# Side-chain replacements in a nanobody against an HMA domain

The target was an HMA domain-containing protein from Pseudomonadota, possibly a single domain of the full protein: MHRQLFKISGLNDAQCVRALANAIQDLPSVTHIDISAGNSEVDVEHGNFVSPEEILQAIVDAGFEAEYTAH

The starting binder was a nanobody (VHH) of 121 residues: QVQLVESGGALVQPGGSLRLSCAASGFIANVRTDRWYRQAPGKEREWVAGISTSDGSTSYEDSVKGRFTISRDDARNTVYLQMNSLKPEDTAVYYCAKLVAISTARFASYWGQGTQVTVSS

Folding the sequences together gives this model.
Amino acid sequence: MHRQLFKISGLNDAQCVRALANAIQDLPSVTHIDISAGNSEVDVEHGNFVSPEEILQAIVDAGFEAEYTAH
Amino acid sequence: QVQLVESGGALVQPGGSLRLSCAASGFIANVRTDRWYRQAPGKEREWVAGISTSDGSTSYEDSVKGRFTISRDDARNTVYLQMNSLKPEDTAVYYCAKLVAISTARFASYWGQGTQVTVSS
């Protein structure tokens, strides 16, 4: 299992948090999601069948600005 | 504490079929995705298949597409994995998992203890 941290803009309220979770929860092999609106971050645990780039794209497609640091 | 229990694992010849079941010992609220994983000796646990609770959409790892089918029976609170055309490389312990919303911001997985599938001539 891999863990990837994403920095997120736009986590302003509970509705935004729900939208972010909905974008990630159905991606292949995602086993844990931890969204911190206070830190403007989401931490995702996932397997080998989804890449950080694919998770980032799902986040961006949901309407957020996001980035991550490659390992 | 709620437990997930897999069943249906067996020794089978190549080309054979098995159906795995995953039952929960009690009610689990806020399940977002049901999944199957497998772990062969000396390998990492790998994702096999998933089904969404919201729209029933399914997804599969490439090596099992067309051979395996994940399904859910909501009335029986049971998730299945139908495995056809089994190959020796499918030999593994199979685990079911449920991704659960603990809160609006936190999602975590419940895991079963696994059921052994062995494909050998």

The site on the target included a helical stretch carrying V17, R18, A21, Q25 and D26, a loop from L27 to V30, and a strand from T31 to I35. Target residues M1, H2, N48 and F49 completed the surface. Numbering is sequential along each chain and does not follow an antibody scheme.

All structures and outcomes here were computed, and none was tested by experiment. Each variant made one replacement in the working design, meaning the best design up to that point. At first this was the starting nanobody, which the calculation could not place reliably on the target.

## R35K

Replacing binder R35 in CDR1 with lysine left predicted affinity about where it was. The lysine formed hydrogen bonds to the backbone of target L27 and V30, a reasonable role for a positive side chain beside a loop's carbonyl groups. With no dependable model of the starting complex, there were no earlier contacts to compare them with. The working design kept its arginine.

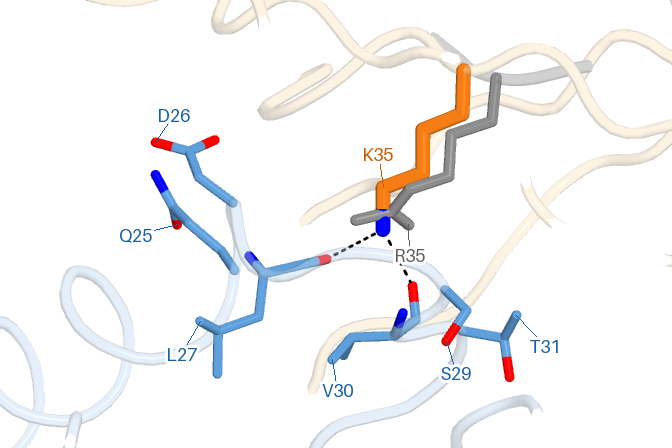
R35K beside target residues Q25, L27 and V30, with the old side chain in gray, the new one in orange and the target's residues in blue. Here and below, any dashes link polar atoms that lie close in one sampled model; the text goes by what most predictions agree on, which may be fewer bonds.

## A108D

Predicted affinity rose when binder A108 in CDR3 became aspartate. The nanobody now had a well-defined position on the target, yet the new side chain only grazed target T31 and H32.

So little contact does not explain the gain. Aspartate may have suited a solvent-exposed position or influenced the shape of CDR3, but both ideas are inferences. A108D was carried forward.

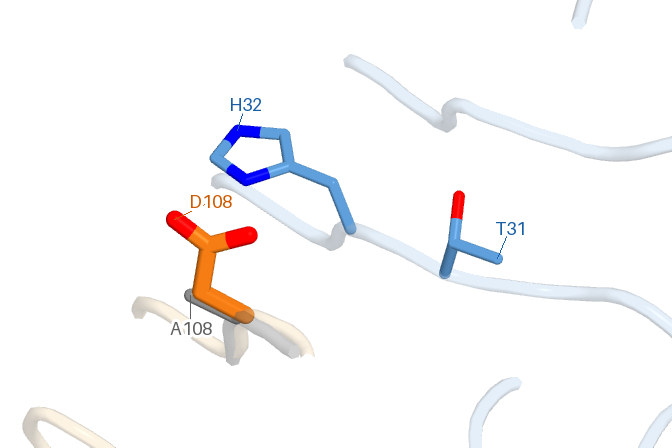
The A108D replacement in the binder, shown with target T31 and H32.

## F107Y

The calculation had no real preference between phenylalanine and tyrosine at binder position 107 in CDR3. The F107 ring lay against target A21, Q25 and I33, bridging helix and strand. Its backbone was hydrogen bonded to target H32 and to the backbone of target I33.

Tyrosine reproduced all of this, and its extra hydroxyl found no partner. The ring common to both residues appeared to be the useful part, and F107 stayed.

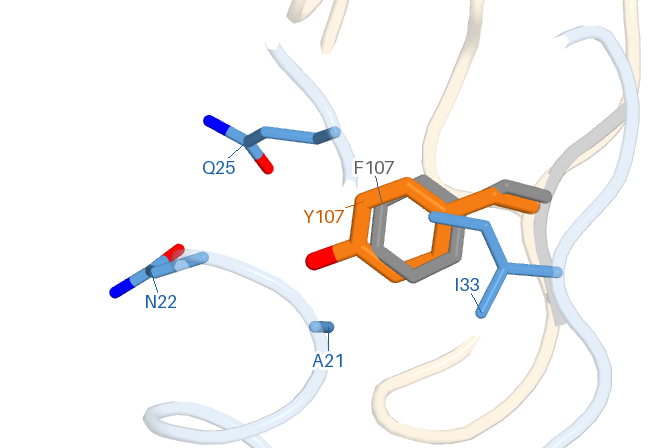
F107Y among target residues A21, N22, Q25 and I33.

## S109D

With aspartate in place of binder S109 in CDR3, predicted affinity fell steeply. The serine had rested against target T31, pairing with it backbone to backbone while its hydroxyl also bonded to the T31 main chain. After the replacement, the nanobody could no longer be positioned with any certainty.

A serine hydroxyl can donate a hydrogen bond, which a charged carboxylate cannot. Aspartate is also costly to strip of water, so it may have been a poor fit this close to the target backbone. The variant was dropped.

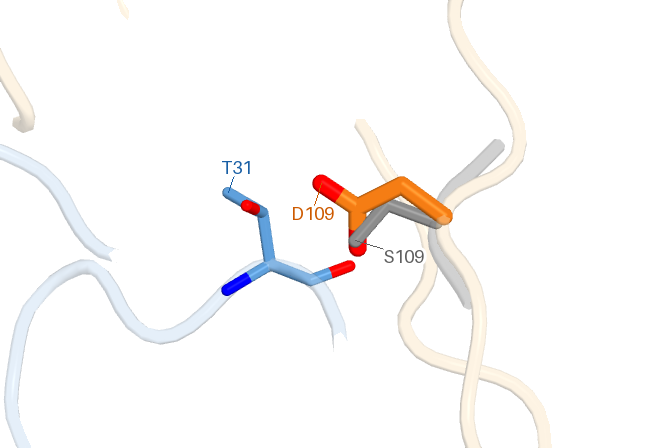
Binder replacement S109D next to target T31.

## S52K

Lysine at binder position 52 in CDR2 was strongly favored by the calculation. The original serine had hardly reached target D26, whereas the lysine lay alongside that residue and formed a salt bridge with it.

Length and charge probably worked together here. The hydrocarbon portion of lysine can span a gap that serine cannot, delivering a positive group to the acidic side chain. S52K joined A108D in the working design.

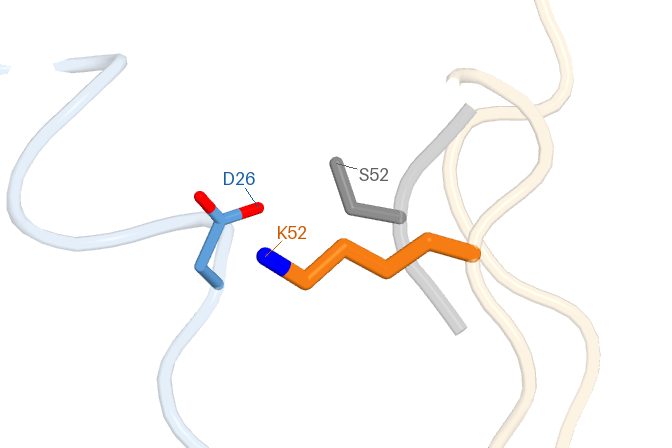
A close view of S52K and target D26.

## A105W

A large drop in predicted affinity followed the replacement of binder A105 in CDR3 with tryptophan. Alanine had sat against target I35, with a hydrogen bond linking their backbones. Tryptophan preserved these interactions and also reached target V17 and A37, while binder R106 gained contact with target H32.

The added contacts give no direct explanation for the loss. One possibility is that the bulky indole could be accommodated only by straining the fit of CDR3 along the target strand. The working design retained alanine.

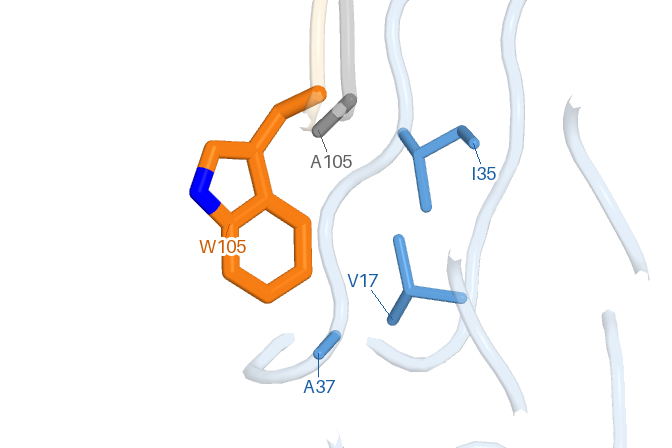
A105W with target residues V17, I35 and A37.

## A105I

Isoleucine at the same binder position was heavily disfavored by the calculation. Like alanine, it touched target I35 and made the main-chain hydrogen bond to it, so the contacts did not distinguish the two.

Isoleucine is larger than alanine and, as with tryptophan, crowding was a plausible cause. A hydrophobic neighbor on the target does not necessarily mean there is room for more hydrophobic bulk. A105 remained in place.

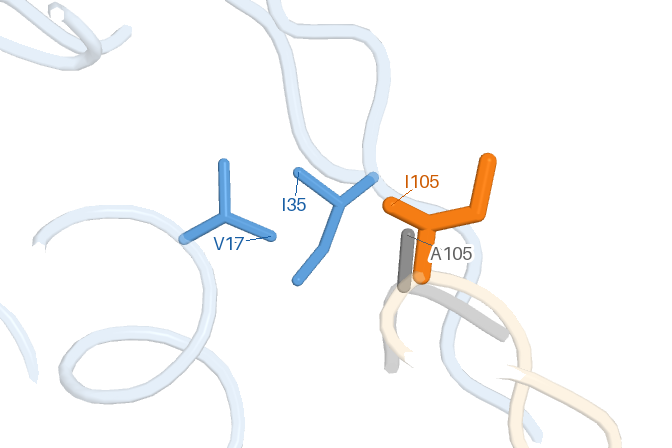
A105I shown near target V17 and I35.

## T33H

Changing binder T33 in CDR1 to histidine raised predicted affinity sharply. Threonine had made no consistent contact with the target. Histidine settled against target D26 and formed hydrogen bonds both to that residue and to the backbone of target Q25.

The imidazole ring extends farther than threonine and can donate or accept hydrogen bonds. That probably suited the polar end of the target helix, where binder K52 was already engaged. T33H was carried forward with S52K and A108D.

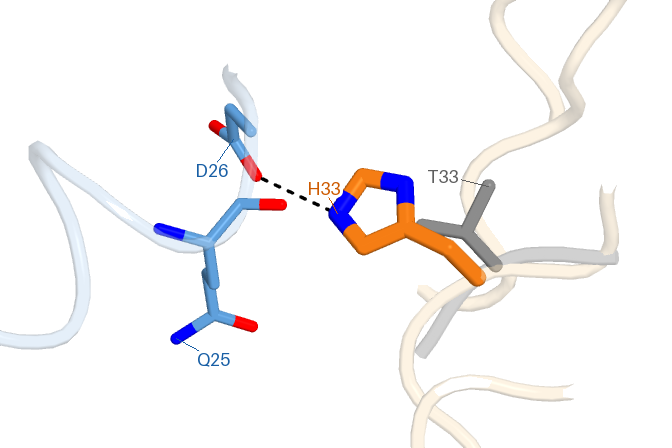
The binder's T33H replacement alongside target Q25 and D26.

## A105V

Valine at binder position 105 made little difference to predicted affinity. It maintained alanine's contact with target I35 and the hydrogen bond between their backbones.

Valine branches at the beta carbon just as isoleucine does, so branching alone was unlikely to explain the isoleucine result. A size limit would fit valine, isoleucine and tryptophan together. However, only valine was tested with binder H33 present, and that background may have been more forgiving. Alanine was kept.

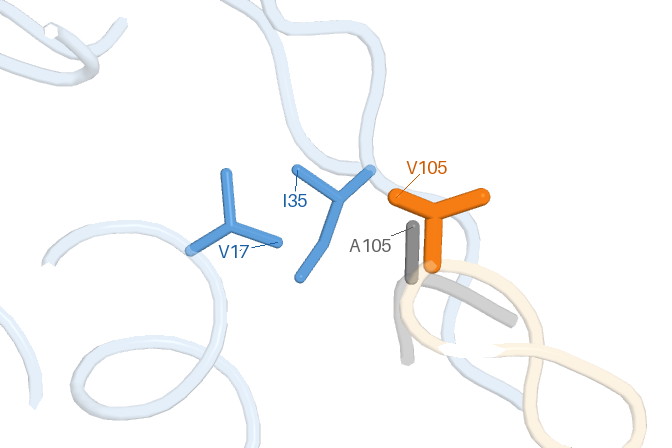
A105V in the vicinity of target V17 and I35.

## R35Y

The variant with tyrosine in place of binder R35 came out roughly level with the working design in the calculation. Arginine had formed hydrogen bonds to the backbone of target Q25, L27 and V30. Tyrosine retained only the bond to V30 and laid its ring against target S29, V30 and T31.

The changes spread across the interface. Binder Y37 gained a hydrogen bond to the backbone of target S29, and binder L99 met target V30. Meanwhile, binder H33 lost its hydrogen bond to target D26, and binder E44 lost those to target H2 and N48. Gains and losses apparently balanced, and R35 stayed.

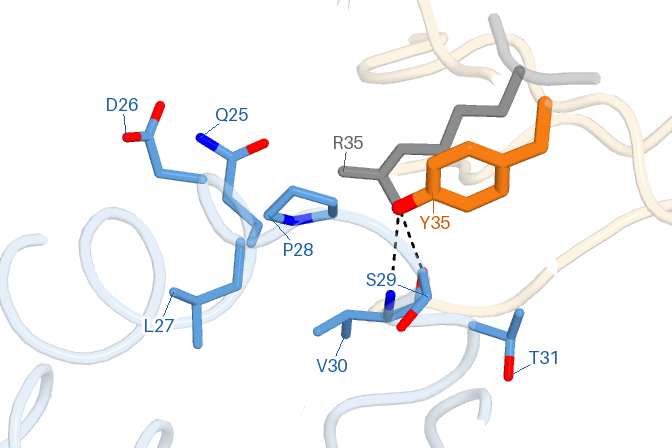
R35Y with the target segment running from Q25 to T31.

## R32N

Predicted affinity held steady when binder R32 in CDR1 was replaced by asparagine. Arginine had leaned against target Q25. Asparagine did so too and added a hydrogen bond to it, while neighboring binder H33 also came to rest against Q25.

Amide side chains pair readily, but an exposed hydrogen bond often just replaces one made with water. That may be why it brought no clear benefit. The replacement was not adopted.

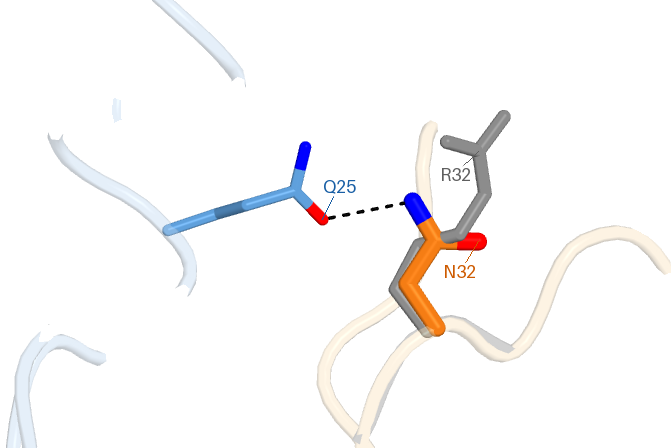
Binder replacement R32N beside target Q25.

## T104V

Exchanging binder T104 in CDR3 for valine was neither favored nor disfavored by the calculation. Threonine had contacted target R18, and valine extended that contact to target V17.

The two side chains have nearly the same shape, with a methyl in valine where threonine has a hydroxyl. The result suggested that neither the hydroxyl nor the extra nonpolar contact mattered much at this end of the site. T104 was retained.

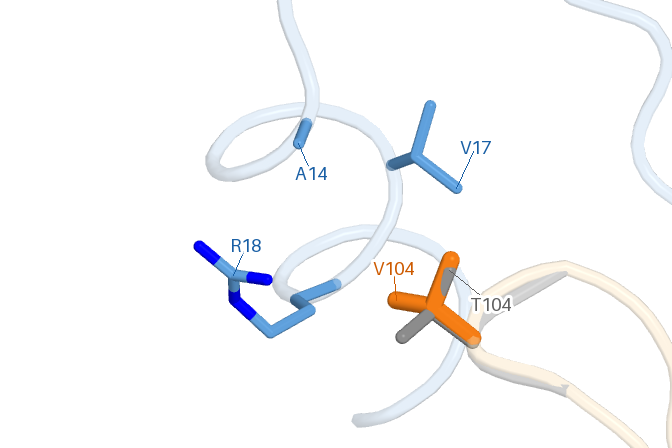
T104V with target residues A14, V17 and R18.

## F107Y with K52 and H33 present

Tyrosine at binder position 107, now in a working design containing K52 and H33, produced no appreciable shift in predicted affinity. The ring still covered target A21, Q25 and I33, and its backbone still bonded to target H32 and I33.

This time the tyrosine also formed a hydrogen bond to target Q25, and binder H33 gained side-chain contact with Q25. The hydroxyl thus seemed dispensable whether or not it had a partner. Phenylalanine remained in the working design.

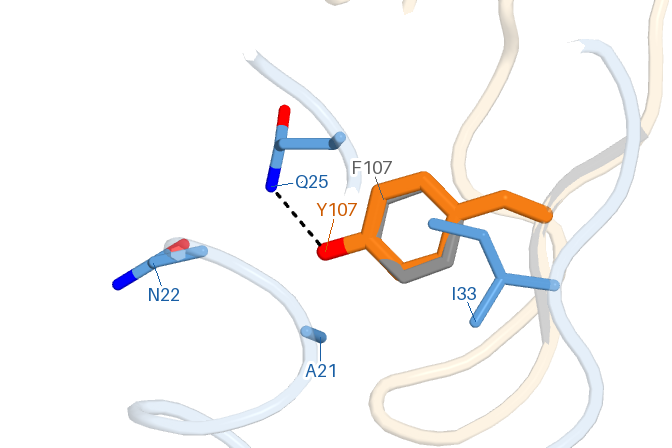
A close view of F107Y and target A21, N22, Q25 and I33.

## R32H

Histidine in place of binder R32 left predicted affinity essentially unchanged. Much like asparagine, it preserved the contact with target Q25 and added a hydrogen bond, and binder H33 again pressed against Q25.

Arginine, asparagine and histidine differ considerably in size and charge, so this position appeared to accept a range of polar side chains. The working design kept R32.

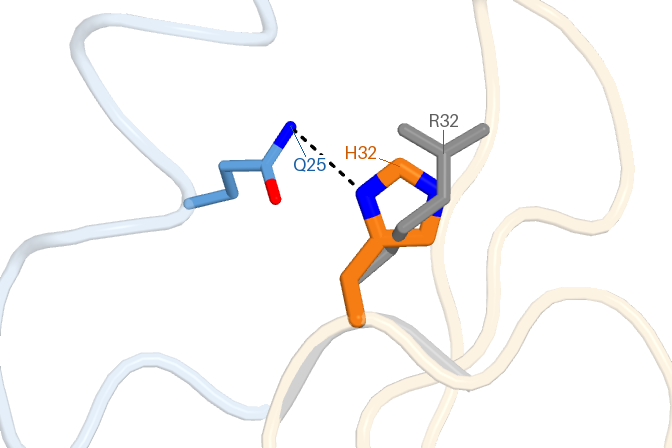
The binder's R32H replacement, shown with target Q25.

## S109G

Predicted affinity fell a long way when binder S109 became glycine. The backbone pairing with target T31 survived, but the hydroxyl's hydrogen bond and the side chain's close fit against T31 were gone. Elsewhere, binder H33 gained contact with target Q25 and binder D108 formed a hydrogen bond to target H32, without making up the difference.

Glycine adds neither bulk nor charge, so the result pointed to a contribution from the serine side chain itself. Greater backbone flexibility may have added to the cost. Serine was kept.

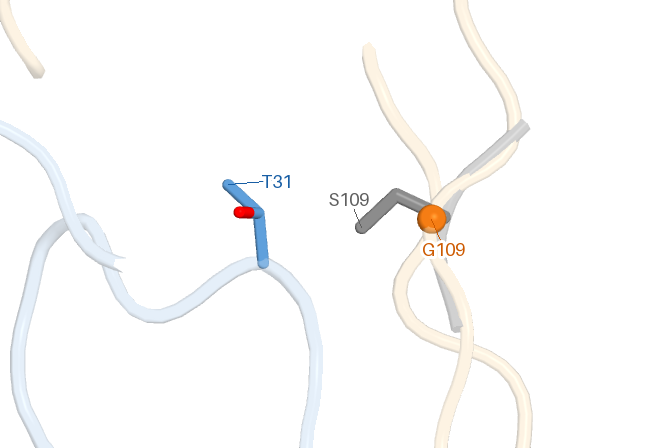
S109G in the binder, alongside target T31.

## S109Y

The calculation strongly disfavored tyrosine at binder position 109. Where serine had been hydrogen bonded snugly to target T31, this variant yielded no trustworthy arrangement of the complex.

Tyrosine has a hydroxyl too, but carries it at the far end of a large ring. Together with aspartate and glycine, it suggested that the position called for a small, neutral side chain with a hydrogen-bonding group close to the backbone. The variant was set aside.

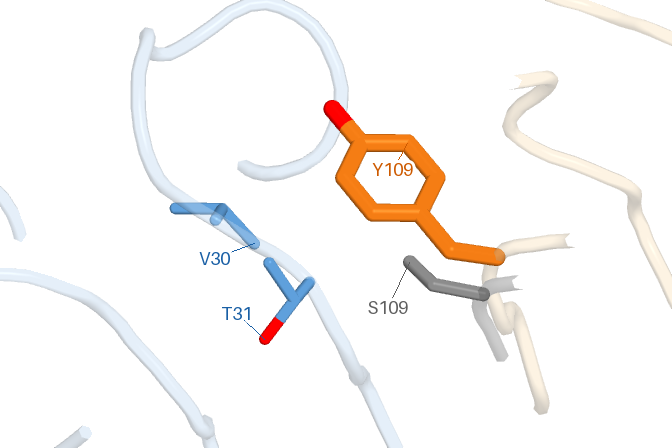
S109Y with target residues V30 and T31.

## The final design: T33H/S52K/A108D

The best design of the series carried T33H/S52K/A108D: QVQLVESGGALVQPGGSLRLSCAASGFIANVRHDRWYRQAPGKEREWVAGIKTSDGSTSYEDSVKGRFTISRDDARNTVYLQMNSLKPEDTAVYYCAKLVAISTARFDSYWGQGTQVTVSS

Its predicted affinity was far above that of the starting nanobody, and its interface was modelled with confidence. Each replacement was assessed in its own step, with A108D giving a clear predicted gain and S52K and T33H each giving a large one.

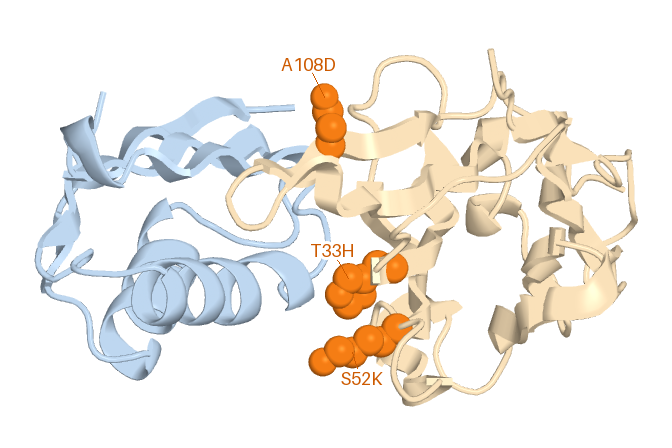
The whole final complex, with the target in pale blue, the binder in pale orange and the T33H/S52K/A108D side chains as orange spheres.

## What this target wants from a binder

At the end of the target helix, the predictions favored polar side chains long enough to reach Q25 and D26. Binder K52 supplied a positive charge for the salt bridge, and binder H33 supplied a hydrogen-bonding ring. Nearby, binder R35 bonded to the backbone of target Q25, L27 and V30, although tyrosine did about as well through different contacts.

Along the target strand, the favored arrangement was backbone pairing with CDR3, joining binder A105, F107 and S109 to target I35, I33 and T31, respectively. Position 105 was best kept small, an aromatic ring of either phenylalanine or tyrosine served at 107, and serine was strongly preferred to every alternative tried at 109. Aspartate was favored over alanine at binder position 108, for reasons the contacts left unclear.

The rest of the modelled interface came largely from the framework. Binder Y37, W47 and W111 presented aromatic surfaces to the patch formed by target M1, P28, S29, T31 and F49, and binder E44 bonded to target H2 and N48. These positions were never varied, so their preferences remained untested.

The predictions argued against tryptophan or isoleucine at binder position 105, and against removing the side chain at 109 or making it acidic or bulky. Extra hydrogen bonds to target Q25 from binder positions 32 or 107 offered little, as did more nonpolar contact from 104. They favored a binder that reached target D26 with complementary chemistry while preserving the close fit of CDR3 along the strand.